Antibody variants against a lipoyl-binding domain

Carboxylates hold water tightly, and a protein that covers them must make up for the water it displaces. This was the problem posed by a site on a lipoyl-binding domain-containing protein from Enterobacteriaceae, where aspartates and glutamates lay among a few nonpolar side chains on strands and loops.

Target sequence: MAIEINVPDIGADEVEITEIPVKVGDKVEAEQSLITVEGDKASMEVPSPQAGIVKEIKVSVGDKTETGKLIMIFDSADGAAAAAPAQEEKRSRSCCCSSSGRGSERSERA

Starting antibody Fv: VH: EVTLKESGPALVKPTQTLTLTCTFSGFSGSISHMAAGWIRQPPGKALEWLANIFLKDEKFYNPSLKNRLTISKDTSKNQVVLTMTNMDPVDTATYYCAREMVMSFHVWGQGTMVTVSS VL: DIQMTQSPSSLSASVGDRVTITCLASEDIGHSLAWYQQKPGKAPKLLIYAADNLHSGVPSRFSGSGSGTDYTLTISSLQPEDFATYYCQQYRYFPMTFGGGTKVEIK

The predicted pose of the binder on its target:
């Protein structure tokens, strides 16, 4: 199962990747440093949002990147049952403009 | 998993210099590739950012305190050190160190209470 | 300096309630906002960074939203362990600044 890993908001517009301390095939944990970047302010670590196994690295040292850009693809460390989040639930919310949506009071979710 | 612990004196007299040490543990390797910050909280009051030190030793200080603060890394001991000069009773607070990632504080120490009084 | 205004400064709520806390930045800070939870005598804990990214190990009843100047932390169904003080923090510009806090108490 492939999981896209993007740069979270880093407090800067554009940064340069200076280090990639993981390799394809590595098992990473949540909050483990995936890349080091340098922007106008400072050099900082970009953490993994979740555990997984690095399947692809889409960037190289020297590349420029920014908030929201894809940097890696993980295979789920849980592999098994990970299904697409079809229903539910825990995800990003849509900012509704038109649908005061009801509906979905199915209880919060998640 | 990375953990942080603050250490330093609990009581300081006015005008003295405070030195606080943040020890990183729970991982193998050096803090040379880690960033950290210091935050304080006076009793019953909000959090106040003091300083950050980043991966390449870039240092940033709260400008309201900038002439009083010095932050540094001691990578041989995996420690981040904060020095604050000319302490005053208004500086009485709990002082926290924290690991910074992407400009936010992902792991915090337990904090150390510093009282400044005669 | 960016001023962060939290509201309300305190609230009382019952277990199971939906709680909403607001943070207003004096200038556009994009998505560079974090939320922390602090219980008495304890260090703060990161709940959310980048406005809406849930930190590892944080229960899914917590969520964040907003961009620009207006941000919201929501607890969808308040639990007994959620009675605490909550702080927002902007990190777009130095100095990093925190909101004044919102204390959530049992009703």
């Amino acid at each position: 199962m492939a999981i896209e890993i993007n740069v979270p908001d880093i407090g800067a517009d554009e940064v340069e990747i200076t280090e990639i301390p993981v390799k394809v095939g590595d098992k990473v944990e949540a909050e483990q440093s995936l890349i080091t970047v340098e922007g106008d302010k400072a050099s900082m670590e970009v953490p993994s949002p979740q555990a997984g196994i690095v399947k692809e690295i889409k960037v190289s040292v020297g590349d420029k990147t920014e908030t929201g850009k894809l940097i890696m693809i993980f295979d789920s460390a849980d592999g098994a049952a990970a299904a697409a989040p079809a229903q539910e639930e825990k995800r990003s919310r849509s900012c509704c403009c038109s649908s005061s949506g009801r509906g979905s009071e199915r209880s919060e979710r998640a | 998993e990375v953990t942080l612990k603050e250490s330093g004196p609990a009581l300081v007299k006015p005008t003295q210099t405070l030195t606080l040490t943040c020890t990183f543990s729970g991982f193998s390797g050096s803090i040379s590739h880690m960033a950290a910050g210091w935050i304080r909280q006076p009793p019953g009051k909000a959090l106040e950012w003091l300083a950050n030190i980043f991966l390449k030793d870039e240092k940033f200080y709260n400008p309201s305190l900038k002439n009083r603060l010095t932050i540094s890394k001691d990578t041989s001991k995996n420690q981040v050190v904060l020095t604050m000069t000319n302490m005053d009773p208004v500086d009485t607070a709990t002082y926290y160190c924290a690991r910074e990632m992407v400009m936010s504080f992902h792991v915090w120490g337990q904090g150390t209470m510093v009282t400044v009084s005669s | 300096d960016i001023q962060m205004t939290q509201s309300p400064s305190s609230l009382s709520a019952s277990v199971g309630d939906r709680v909403t806390i607001t943070c207003l930045a004096s200038e556009d800070i994009g998505h560079s906002l974090a939320w922390y939870q602090q219980k008495p005598g304890k260090a703060p804990k990161l709940l959310i960074y980048a406005a809406d990214n849930l930190h590892s190990g944080v229960p899914s009843r917590f969520s964040g939203s907003g961009s620009g100047t207006d941000y919201t932390l929501t607890i969808s169904s308040l639990q007994p362990e959620d009675f605490a003080t909550y702080y927002c923090q902007q990190y777009r510009y130095f100095p990093m600044t925190f909101g004044g806090g919102t204390k959530v108490e049992i009703k």

All structures and binding outcomes here were computed, not measured. Binder residues carry H: for the heavy chain or L: for the light chain, and target residues have no prefix. Numbering is sequential along each chain.

Variant 1. With L: histidine 31 to threonine and L: histidine 55 to arginine, predicted affinity rose far above that of the start. In CDR-L1, L:His31 had only grazed Asp9, whereas L:Thr31 hydrogen-bonded to it. In CDR-L2, L:Arg55 stayed against Glu31 and exchanged the histidine's hydrogen bond for a salt bridge. As the pose shifted, the L:Ser32 backbone gained a hydrogen bond to Asp9, L:Tyr91 gained one to the Asp9 backbone, and H:His33 lost its bond to Glu19. Both new side chains suited a carboxylate, but this variant could not separate their contributions. It became the current lead.

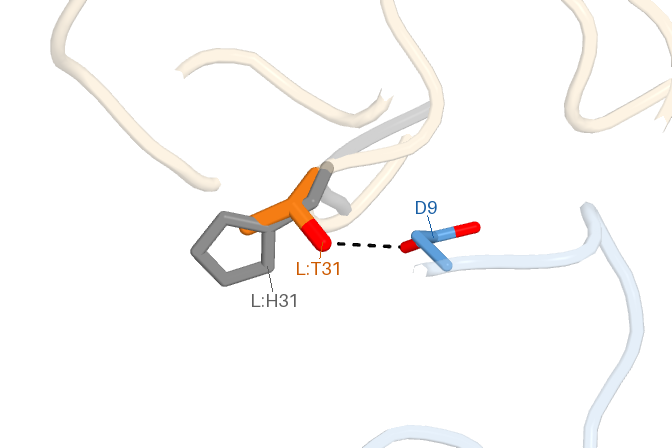
L: histidine 31 to threonine beside Asp9, with the old side chain gray, the new one orange and the target blue. Dashes in these pictures mark polar contacts in a single prediction; the text goes by what most predictions agree on, which may be fewer bonds.

Variant 2. The pairing of H: leucine 55 to histidine with L: threonine 31 to tyrosine came out far behind the current lead in the prediction. In CDR-H2, H:Leu55 had lain across Thr36, Ser43, Met44 and Glu45. Histidine kept a backbone hydrogen bond to Ser43 but no longer reached Met44 or Glu45. L:Tyr31 rested against Asp9, Arg93 and Cys95 without threonine's hydrogen bond, and the shifted pose lacked the L:Ser32 backbone bond to Asp9. Either replacement could have done the damage, and neither was kept.

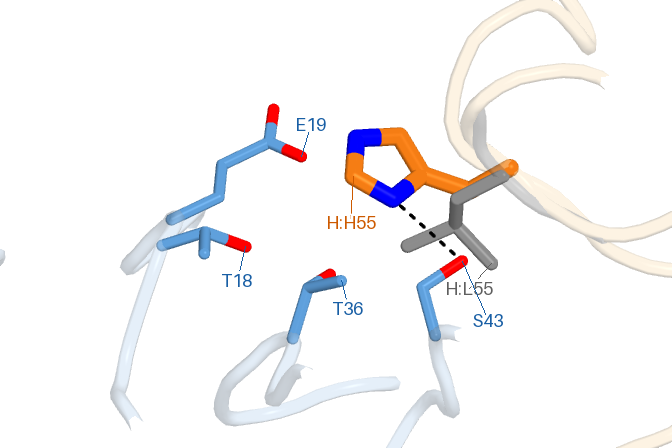
H: leucine 55 to histidine near Thr18, Glu19, Thr36 and Ser43, with the old binder laid onto the new pose.

Variant 3. Changing H: arginine 99 to glycine and H: valine 102 to aspartate, both in CDR-H3, gave a design far inferior by the score. H:Arg99 had formed a salt bridge with Glu45. H:Val102 had touched Ile10, Val46 and Pro47 while its backbone bonded to that of Glu45. The variant could not be placed reliably on the target, so its contacts were unknown. Removing a positive charge and adding a negative one plausibly worked against this acidic surface. The pair was dropped.

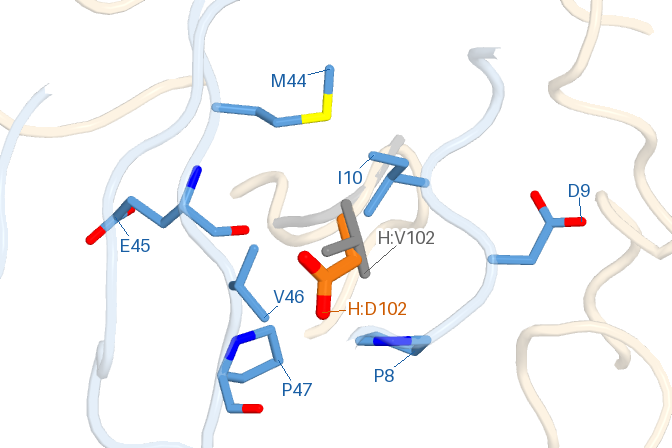
H: valine 102 to aspartate, laid onto the earlier design's pose, near Pro8 to Ile10 and Met44 to Pro47.

Variant 4. Predicted affinity was about level after H: glutamate 100 to isoleucine. This CDR-H3 glutamate had only brushed Met44 and Glu45, and isoleucine only brushed Glu45 in a shifted pose. The position was probably too loosely engaged for the removal of an acid to matter. The current lead stood.

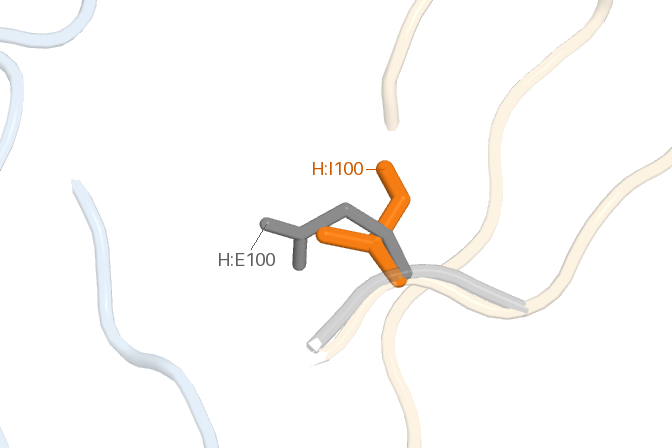
H: glutamate 100 to isoleucine, with the old binder laid onto the new pose and no target residue close enough to draw.

Variant 5. The replacement of H: phenylalanine 54 to tyrosine was inferior by the score. Both rings sat against Ala42, but the pose moved, breaking the backbone bond between the CDR-H2 neighbour H:Leu55 and Ser43 and parting L:Tyr91 from Gly11. The cost of the added hydroxyl therefore seemed indirect. Phenylalanine stayed.

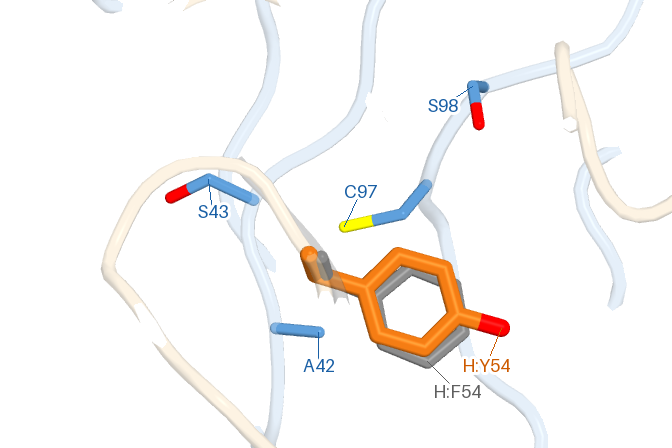
H: phenylalanine 54 to tyrosine near Ala42, Ser43, Cys97 and Ser98, with the old binder laid onto the new pose.

Variant 6. With H: histidine 33 to lysine, the design came out ahead in the prediction. In the current lead, this CDR-H1 histidine had scarcely reached Glu19 and Glu45. Lysine lay against Glu19 and formed a salt bridge with it, probably helped by its greater reach and dependable positive charge. The pose shifted, and L:Arg92 gained a hydrogen bond to the Gly11 backbone. This variant became the current lead.

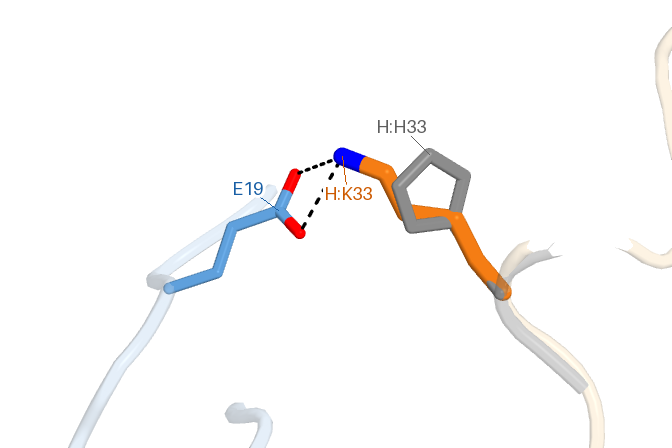
H: histidine 33 to lysine beside Glu19, with the old binder laid onto the new pose.

Variant 7. Changing L: aspartate 28 to tyrosine left the design roughly tied by the score. Neither side chain at this CDR-L1 position held a lasting contact with the target. L:Arg92 lost its hydrogen bond and packing with Gly11, at no evident net cost. The replacement was not carried forward.

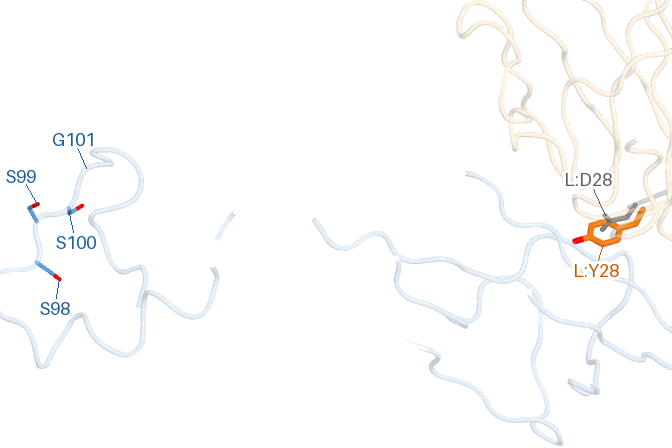
L: aspartate 28 to tyrosine, shown with Ser98, Ser99, Ser100 and Gly101.

Variant 8. On reverting L: threonine 31 to histidine, predicted affinity fell sharply. Histidine pressed against Asp9 and bonded to it through its backbone, but threonine's side-chain hydrogen bond was gone. So were the L:Ser32 backbone bond to Asp9 and the packing of H:Lys56 against Glu38. This single replacement showed that L:Thr31 mattered in its own right, perhaps because a compact hydroxyl side chain let the loop settle around the carboxylate. Threonine was retained.

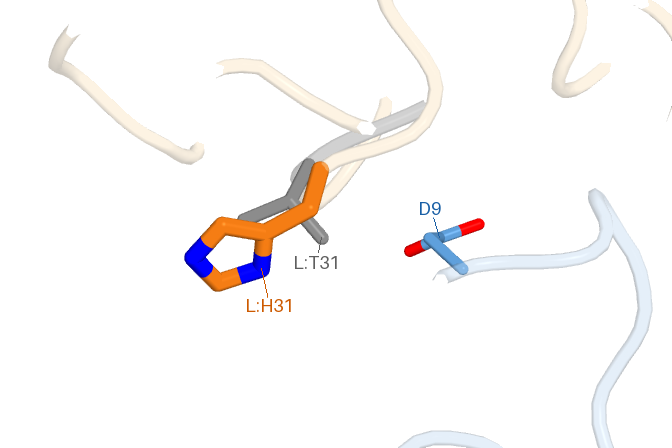
L: threonine 31 to histidine beside Asp9, with the old binder laid onto the new pose.

Variant 9. The design carrying H: arginine 99 to serine was far inferior by the score. The salt bridge to Glu45 disappeared, and serine found no stable partner on the target. In the altered pose, H:Leu55 also came away from Thr36 and Glu45, suggesting that the arginine both paired a charge and helped seat the heavy chain. Arginine stayed.

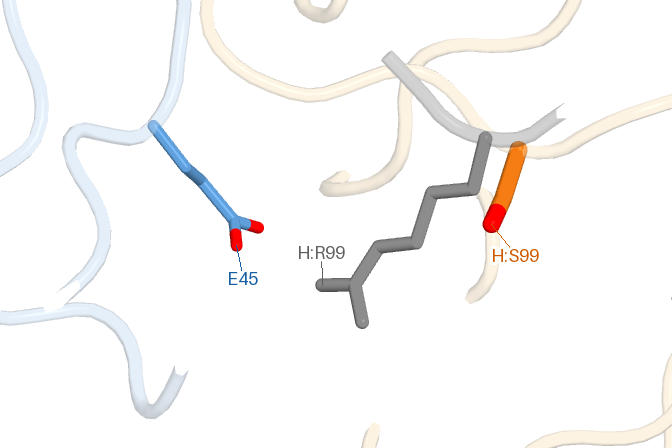
H: arginine 99 to serine, shown with Glu45.

Variant 10. Together, L: tyrosine 93 to glycine and L: phenylalanine 94 to tyrosine came out behind in the prediction. Neither CDR-L3 position touched the target consistently before or after, so their own contacts did not explain the result. Neighbouring L:Arg92 lost its hold on Gly11, but that loss had been tolerated in variant 7. Glycine may have loosened the loop, although its effect was not isolated. Both replacements were set aside.

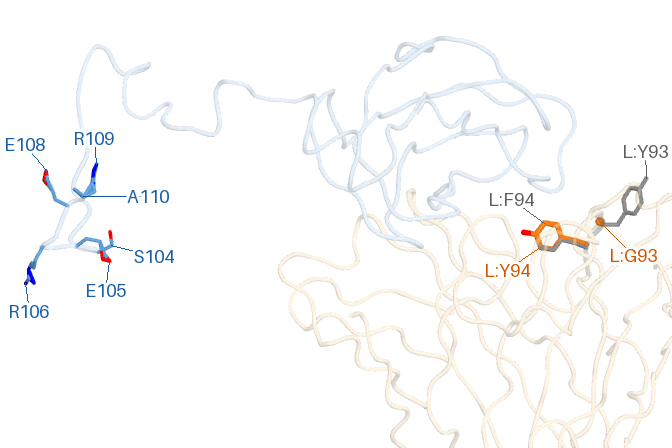
L: tyrosine 93 to glycine and L: phenylalanine 94 to tyrosine, shown with Ser104 to Arg106 and Glu108 to Ala110.

Variant 11. After L: serine 32 to methionine and L: serine 56 to arginine, predicted affinity fell steeply. L:Ser32 had bonded to Asp9 through both backbone and side chain, while L:Ser56 in CDR-L2 had merely skimmed Ala30 and Pro49. No trustworthy pose emerged for the variant. Exchanging a small hydroxyl for a long nonpolar chain beside Asp9 was a plausible cause, but the arginine could not be cleared. The current lead was unchanged.

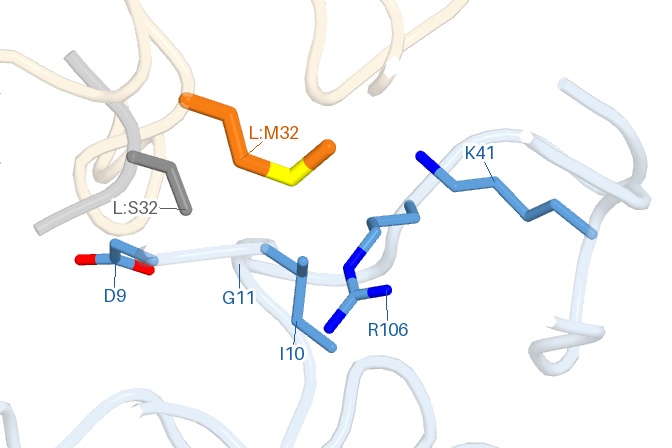
L: serine 32 to methionine, shown with Asp9, Ile10, Gly11, Lys41 and Arg106.

Variant 12. Changing L: tyrosine 91 to tryptophan put the design far behind in the prediction. This CDR-L3 tyrosine had rested on Asp9 and Gly11 and hydrogen-bonded to the Asp9 backbone. Tryptophan covered Ile10 as well but made no such bond. The pose moved, separating H:Val102 from Ile10 and breaking the L:Arg92 bond to Gly11. A larger ring apparently could not make up for a well-placed hydroxyl, and tyrosine was kept.

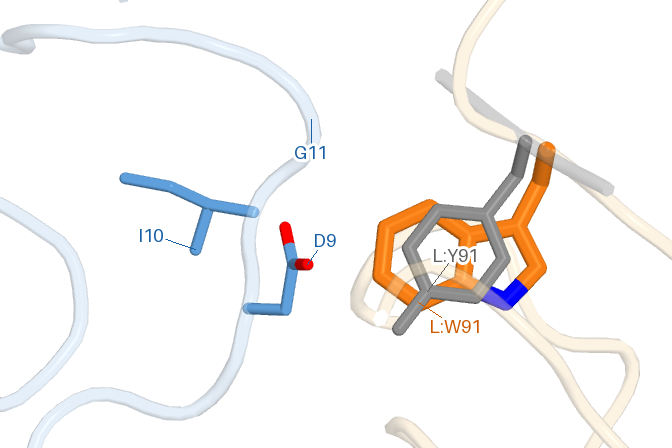
L: tyrosine 91 to tryptophan beside Asp9, Ile10 and Gly11.

Variant 13. With H: valine 102 to alanine, the design was superior by the score. Alanine preserved the backbone-to-backbone hydrogen bond with Glu45 but gave up valine's packing against Ile10, Val46 and Pro47. The contacts alone did not explain the gain. A smaller side chain may have eased crowding where the backbones met. This variant became the current lead.

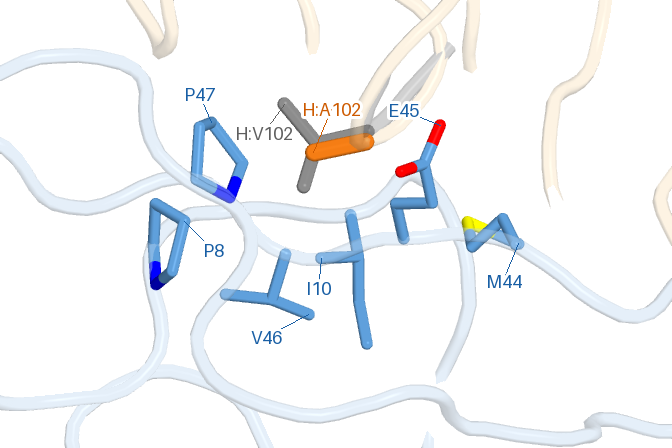
H: valine 102 to alanine near Pro8, Ile10 and Met44 to Pro47.

Variant 14. The replacement of L: arginine 55 to asparagine was inferior by the score. Arginine had lain against Glu31 and formed a salt bridge, whereas asparagine offered only a hydrogen bond in a shifted pose. Charge and reach probably both counted here, and arginine remained.

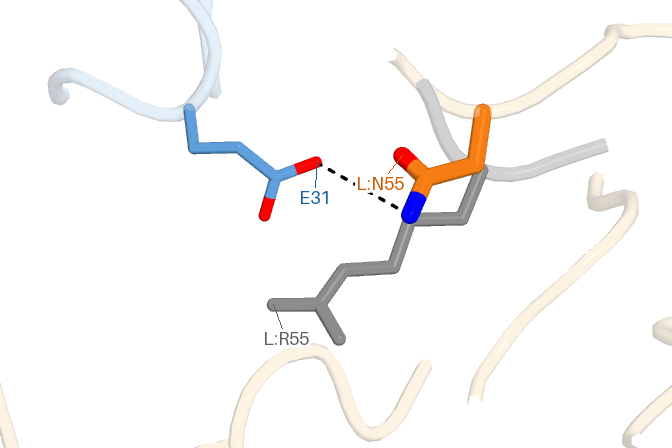
L: arginine 55 to asparagine beside Glu31.

Variant 15. With L: threonine 31 to arginine, predicted affinity fell. Despite its complementary charge, arginine hardly touched Asp9. Threonine's hydrogen bond was lost along with the L:Ser32 backbone bond, as had happened with histidine and tyrosine. Fit seemed to matter more than charge at this position, and threonine stayed.

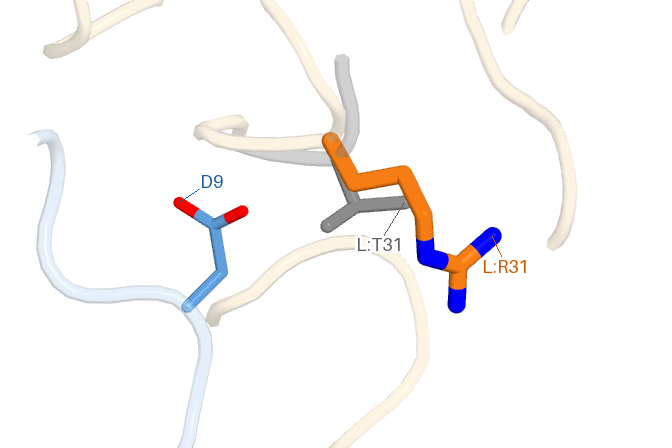
L: threonine 31 to arginine beside Asp9, with the old binder laid onto the new pose.

The best design overall was variant 13, which carried L:Thr31, L:Arg55, H:Lys33 and H:Ala102. It came out far ahead of the start in the prediction, with a confidently modelled interface.

Final sequence: VH: EVTLKESGPALVKPTQTLTLTCTFSGFSGSISKMAAGWIRQPPGKALEWLANIFLKDEKFYNPSLKNRLTISKDTSKNQVVLTMTNMDPVDTATYYCAREMAMSFHVWGQGTMVTVSS VL: DIQMTQSPSSLSASVGDRVTITCLASEDIGTSLAWYQQKPGKAPKLLIYAADNLRSGVPSRFSGSGSGTDYTLTISSLQPEDFATYYCQQYRYFPMTFGGGTKVEIK

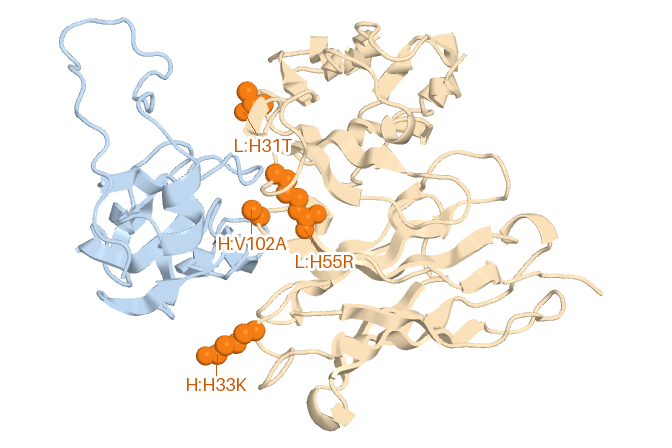
The final complex, with the target pale blue, the binder pale orange and the side chains that differ from the start as orange spheres.

The predictions favored long, positively charged side chains opposite the target's glutamates: H:Arg99 at Glu45, H:Lys33 at Glu19 and L:Arg55 at Glu31. H:Lys56 and L:Arg92 also formed salt bridges, with Glu38 and Asp13 respectively, but were never varied. Around Asp9, the preference was for neutral hydrogen-bond donors, with compact L:Thr31 and L:Ser32 at the carboxylate and L:Tyr91 at the backbone. From Ala42 to Glu45, the favored arrangement combined nonpolar packing by H:Phe54 and H:Leu55 with backbone hydrogen bonds from H:Leu55 and a small H:Ala102.

The predictions argued against bulky residues in place of L:Thr31, tryptophan for L:Tyr91, tyrosine for H:Phe54, and short neutral side chains for H:Arg99 or L:Arg55. On the weaker evidence of paired replacements, they also discouraged an acid at H:Ala102, histidine for H:Leu55 and methionine for L:Ser32.